Biochemist: The starting design is a 91-residue minibinder against a bacterial DUF4258 domain-containing protein.

The target sequence is: MLNLKIEFTKHAHQKLKEREIEEEEVMQIIKQPDEALLDTETGNIILIGQRSLRSEHKLLLVLSDDMERVITIIDTSKTDIVDKRKENKRWIRIK

The binder starts as: MEEEKEKLSKEERKELAKFQKSEFNEMEKEMEKKAEKNPEKKLLLKLFRKLKKRFLRMAKEVEKSDGLSEEVVENMIVLFSFGLDLYEAVQ

The predicted pose of the binder on its target:
Amino acid sequence: MLNLKIEFTKHAHQKLKEREIEEEEVMQIIKQPDEALLDTETGNIILIGQRSLRSEHKLLLVLSDDMERVITIIDTSKTDIVDKRKENKRWIRIK
Amino acid sequence: MEEEKEKLSKEERKELAKFQKSEFNEMEKEMEKKAEKNPEKKLLLKLFRKLKKRFLRMAKEVEKSDGLSEEVVENMIVLFSFGLDLYEAVQ
Repeated sequence: MLNLKIEFTKHAHQKLKEREIEEEEVMQIIKQPDEALLDTETGNIILIGQRSLRSEHKLLLVLSDDMERVITIIDTSKTDIVDKRKENKRWIRIK
Repeated sequence: MEEEKEKLSKEERKELAKFQKSEFNEMEKEMEKKAEKNPEKKLLLKLFRKLKKRFLRMAKEVEKSDGLSEEVVENMIVLFSFGLDLYEAVQ
């Protein structure tokens, strides 16, 4: 039987539980991210969206380079790391 | 009660997969031209090829058509949409 669902790593599951994030919230961001970037050091995809129940918080999703797995999830109100990674060209823009 | 839960038929799923496969191939050709001497665009093309590989695997599952769910079709649409984003980024 083929697994047809995007999988979450053990670490990503821990982040969901810790921050009380629903998997569906993550899936909605994957479908319509505000930003998408390629991490040139790891090859991972970075997707950025809004935290639905916490104003001023963003969710940063780290996905494998084939979008099979969500590796980790970062719930943050600070975007300075995103700005730094764009400026030093570690994270290059997809959308 | 007739609840609207739009679900693609088996034939519609096959036609969608065929269309998206053709578009992936065409986009790849154009991206190869644009990335020829551009290192950043080559990285984006490399990612595009990874996504294309996964998409083609899913398309084979749709062609087998042995009761595959709407979730497979939805995931193929997500991959195709992201492929379009990469294509546009390379232009």

How does it sit?

Structural biologist: All the structures and outcomes here are computed predictions, with no binding measurements behind them. The binder uses its second and third helices. On helix 2, L43, L44, L47 and L51 lie against target T40, I92, I45 and M67 respectively, and K50 forms a salt bridge with target D65. Helix 3 runs from the target's N-terminal loop to its C-terminal strand, with binder F82 among target A36, I45, L47, M67 and I94.

Biochemist: True or false: L47K in the binder would boost its affinity.

Structural biologist: False; predicted affinity falls sharply. This helix 2 leucine packs against target I45 and D65, and with lysine the model cannot place the binder reliably. The nearby aspartate might seem a good partner, but putting a charge against isoleucine probably costs too much. The starting design remains the parent, the best design so far, on which each variant is built.

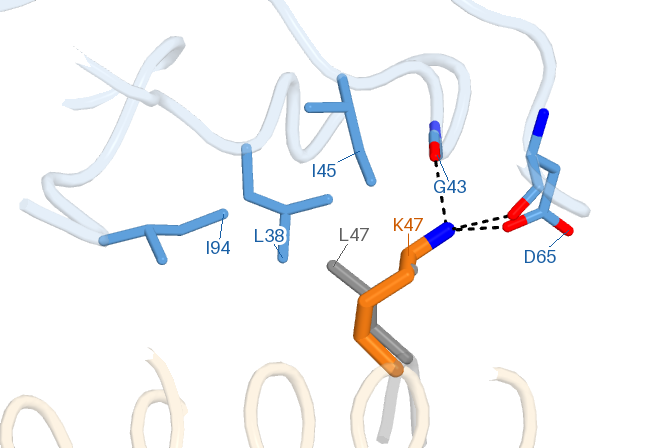
L47K near target L38, I45, D65 and I94, with the old side chain gray, the new one orange and target residues blue. Dashes in these pictures mark polar contacts in a single prediction; some don't hold up in repeat predictions, and the text doesn't count them.

Biochemist: Would the L86Q variant bind weaker than the parent, or stronger?

Structural biologist: Much weaker, by the prediction. Binder L86, on helix 3, rests on target I94, and with glutamine no dependable complex emerges. A polar amide is presumably a poor cover for that hydrophobic side chain.

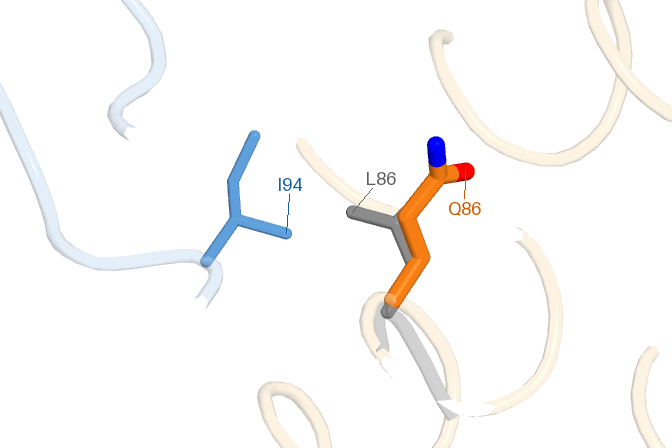
L86Q beside target I94.

Biochemist: What is the expected affinity change for N75M?

Structural biologist: An increase, so this becomes the parent. The helix 3 asparagine hydrogen-bonds to the backbone of target L4, while methionine only grazes L4 and M67. Binder V78 also picks up target K31, and binder E61 leaves target L2. A flexible nonpolar side chain may suit these greasy neighbours better, though such light contacts hardly explain the gain.

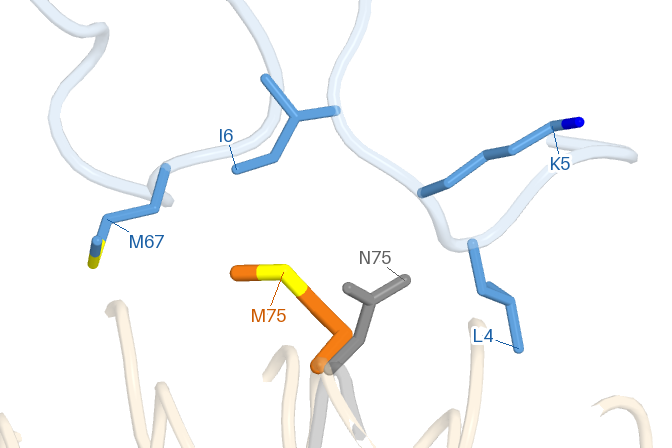
N75M with target L4, K5, I6 and M67.

Biochemist: How does adding F82Y stack up against that parent?

Structural biologist: Ahead of it in predicted binding, and it is carried forward with N75M. The tyrosine keeps phenylalanine's contacts with target L47 and M67, trades A36, I45 and I94 for P33, and hydrogen-bonds to the backbone of I30. Binder E74 gains target L4, while V78 lets go of target K31. The hydroxyl plausibly helps by giving the ring a polar anchor.

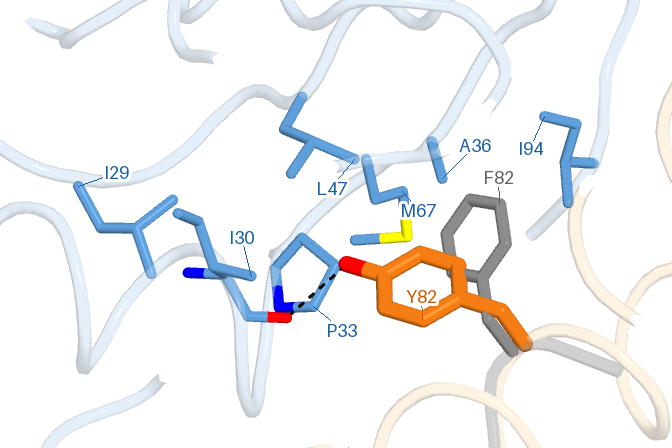
F82Y among target I30, P33, A36, L47, M67 and I94.

Biochemist: True or false: D85Q weakens binding.

Structural biologist: False; predicted binding barely shifts. On helix 3, aspartate and glutamine both lean on target K95, so the negative charge seems to add little. The parent stays N75M/F82Y.

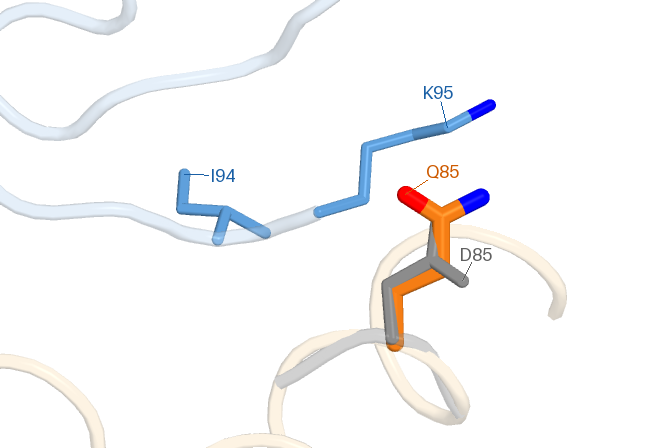
D85Q next to target I94 and K95.

Biochemist: Is L79W a gain, a loss or neutral?

Structural biologist: A large predicted loss. Binder L79, on helix 3, touches target M67, and tryptophan reaches I6 and I30 as well. But helix 2 rearranges its contacts: it gains some, including ones to the target's N-terminal loop, while binder L44, L47 and L51 lose target L38, D65 and D66 respectively. The bulky ring probably pushes the binder out of its fit.

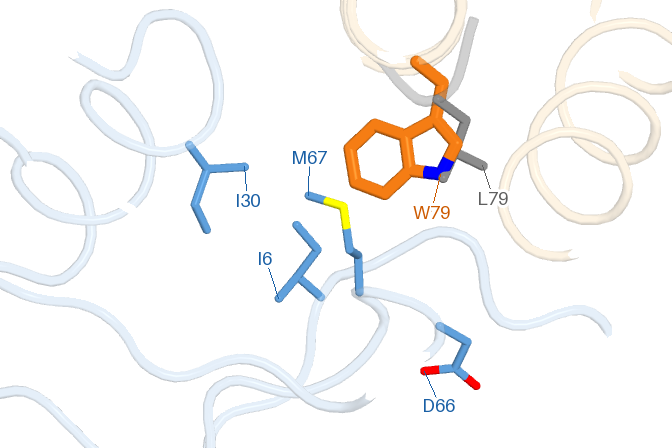
L79W with target I6, I30, D66 and M67.

Biochemist: True or false: L44R would raise affinity.

Structural biologist: False; the model has it dropping steeply. In the parent, this helix 2 leucine lies against target L38 and I92. Arginine keeps I92 and hydrogen-bonds to the backbone of R93, but gives up L38, and binder V72 and V78 lose contacts with the target's N-terminal loop. The new bond apparently cannot replace the hydrophobic packing.

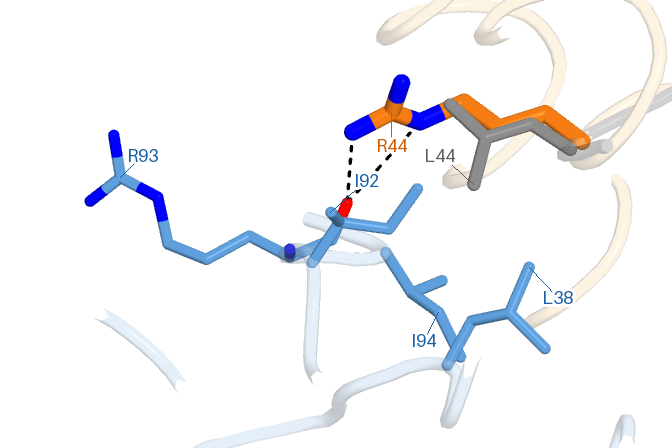
L44R near target L38, I92, R93 and I94.

Biochemist: Would E70K bind weaker or stronger?

Structural biologist: Probably neither; the predictions are roughly equal. Neither side chain at this helix 3 position stays in contact with the target, which likely explains why reversing the charge matters so little.

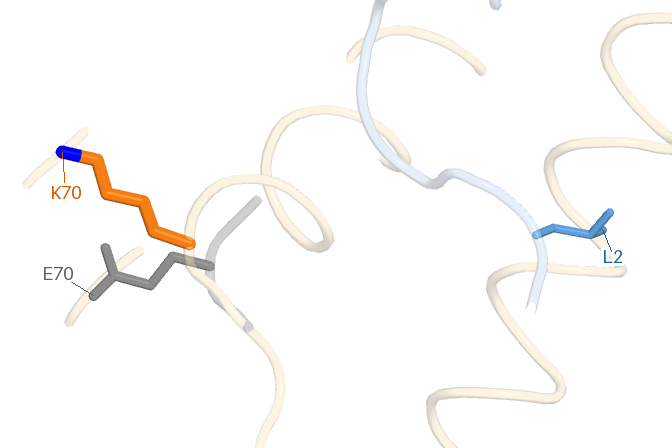
E70K with target L2.

Biochemist: What affinity change is expected for E74L?

Structural biologist: None to speak of. Binder E74, on helix 3, touches target L4 and K31, and leucine retains only L4. Either the lysine contact is worth little, or a greasier partner for L4 offsets its loss.

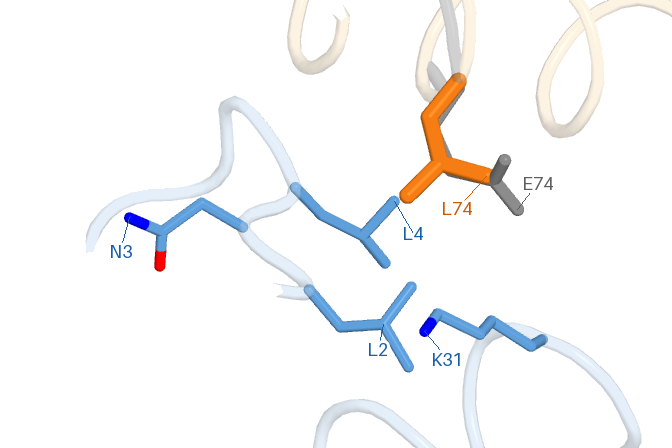
E74L with target L2, N3, L4 and K31.

Biochemist: How does L86I compare with the parent?

Structural biologist: Roughly level in predicted binding. Isoleucine covers target I94 as leucine does, although binder E71 loses target N3. Taken with L86Q, this suggests the position needs hydrophobic character more than one exact shape.

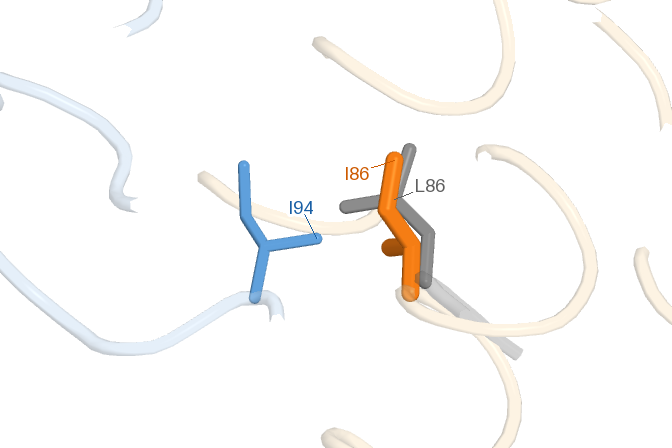
L86I beside target I94.

Biochemist: True or false: L43I makes a weaker binder.

Structural biologist: True, it is predicted to be far weaker. Leucine on helix 2 touches target T40; isoleucine keeps that and adds L38, while the neighbouring binder L44 loses L38. Branching close to the backbone may disturb the helix or its neighbour's packing, but the contacts alone don't account for so large a drop.

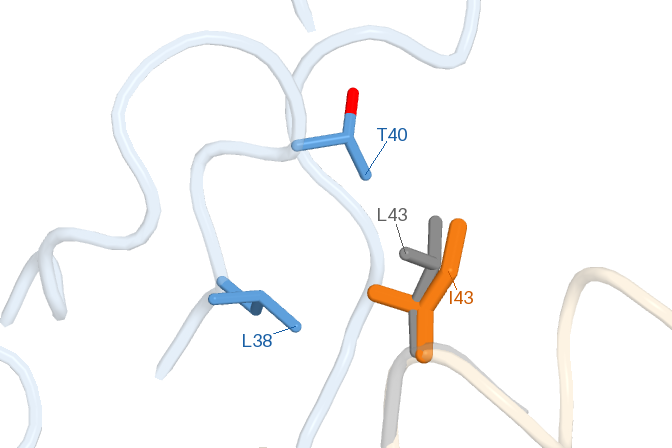
L43I with target L38 and T40.

Biochemist: Would you label L44S a gain, a loss or neutral?

Structural biologist: A heavy predicted loss. Where leucine spans target L38 and I92, serine leaves the model without a trustworthy binding arrangement. With both a small polar residue and a long charged one faring badly, this site appears to need nonpolar bulk.

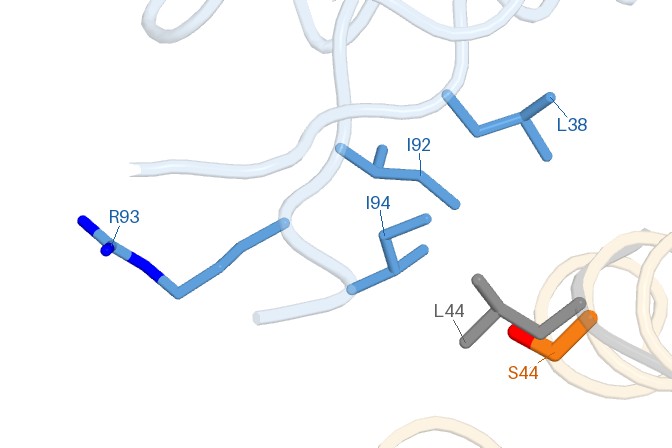
L44S near target L38, I92, R93 and I94.

Biochemist: True or false: R57E would improve affinity.

Structural biologist: False; computed affinity stays about level. Binder R57, on helix 2, forms a salt bridge with target E68, whereas glutamate finds no lasting partner. The bridge looks dispensable, perhaps because water competes for both charges. The parent keeps arginine.

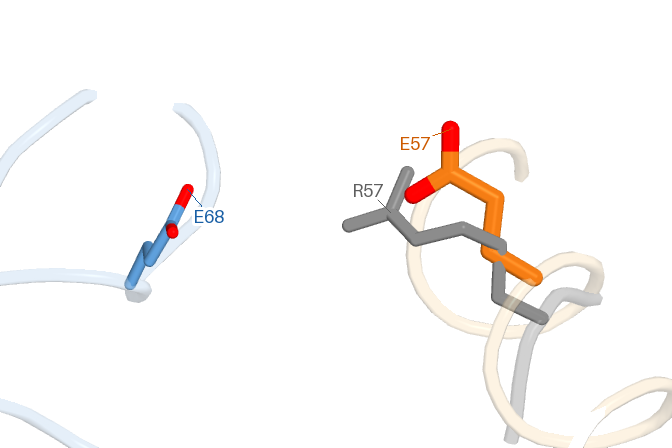
R57E with target E68.

Biochemist: Would Y82M come out weaker than the parent, or stronger?

Structural biologist: Probably neither; predicted binding is about equal. Methionine loses the hydrogen bond to target I30 and the contacts with P33 and L47, but keeps M67 and picks up A36 and I94. So neither the ring nor its hydroxyl is essential, and a flexible chain may compensate by packing differently. Tyrosine stays.

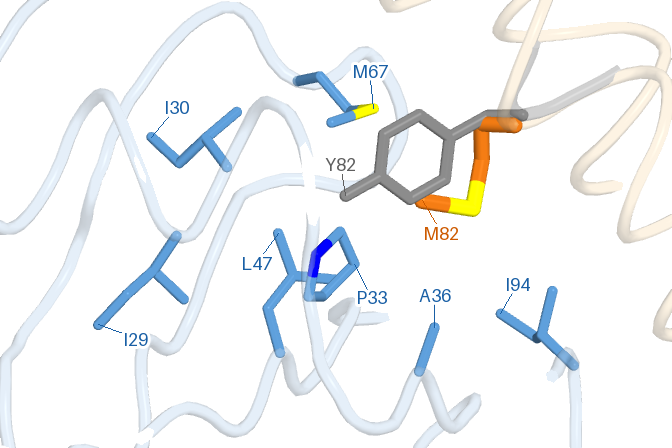
Y82M among target I30, P33, A36, L47, M67 and I94.

Biochemist: What is the expected change for D85A?

Structural biologist: Next to none. Even alanine touches target K95 as aspartate does. That agrees with D85Q: neither charge nor length seems to count for much here.

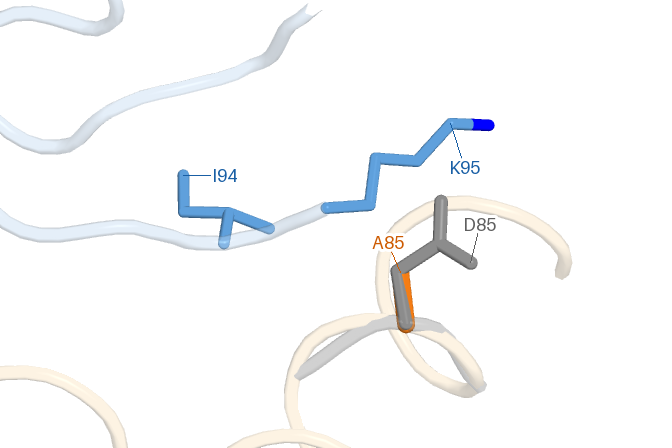
D85A next to target I94 and K95.

Biochemist: How does Y82W stack up against the parent?

Structural biologist: Far behind it in predicted binding. Tryptophan gives up tyrosine's contact with target P33 and its bond to I30, touching A36, I45, L47, M67 and I94 instead. Binder D85 gains a salt bridge with target K95, but binder L79 comes off target M67. Since methionine manages without the hydrogen bond, the likelier problem is a large, rigid ring crowding the pocket.

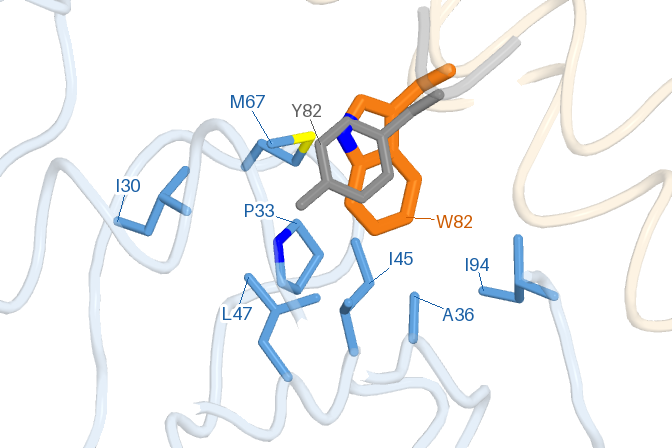
Y82W among target I30, P33, A36, I45, L47, M67 and I94.

Biochemist: True or false: E71R weakens binding.

Structural biologist: True, it is predicted to be weaker. Binder E71, on helix 3, lies along target N3, L4 and K5, and arginine holds only N3. Binder V72 also loses target K5, and binder L44 loses target L38. Repulsion between the arginine and K5 is a plausible cause.

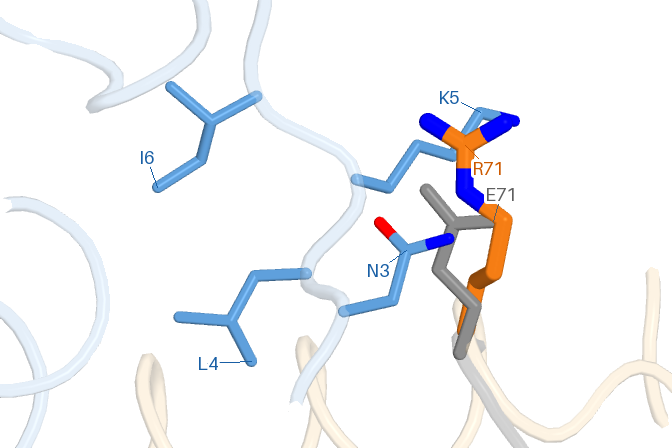
E71R with target N3, L4, K5 and I6.

Biochemist: Which design is best overall?

Structural biologist: N75M/F82Y, which is predicted to bind far better than the starting design, with a confidently modelled interface. In that complex, binder M75 has settled against target L4, K5 and I6.

Its sequence is: MEEEKEKLSKEERKELAKFQKSEFNEMEKEMEKKAEKNPEKKLLLKLFRKLKKRFLRMAKEVEKSDGLSEEVVEMMIVLFSYGLDLYEAVQ

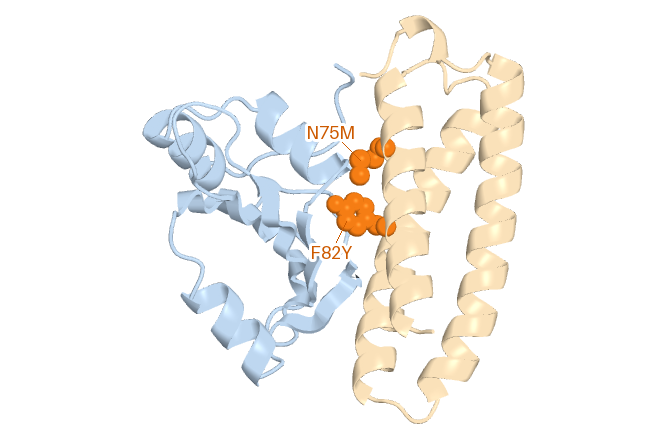
The whole final complex, with the target pale blue, the binder pale orange and the side chains that differ from the start as orange spheres.

Biochemist: So what does this target want from a binder?

Structural biologist: The predictions favor a closely fitted hydrophobic face. On helix 2, that means leucines at binder positions 43, 44 and 47, covering target T40, L38, I92 and I45. On helix 3, they favor methionine at 75 by the N-terminal loop, leucine at 79 on target M67, tyrosine or methionine at 82, and leucine or isoleucine at 86 on target I94. Glutamate is preferred to arginine at 71, beside target K5, while the charges at 57, 70, 74 and 85 each look optional.

The models argue against polar or charged side chains at 44, 47 and 86, tryptophan at 79 or 82, and isoleucine at 43. Extra contacts or a new hydrogen bond do not seem to pay when they disturb the surrounding hydrophobic packing.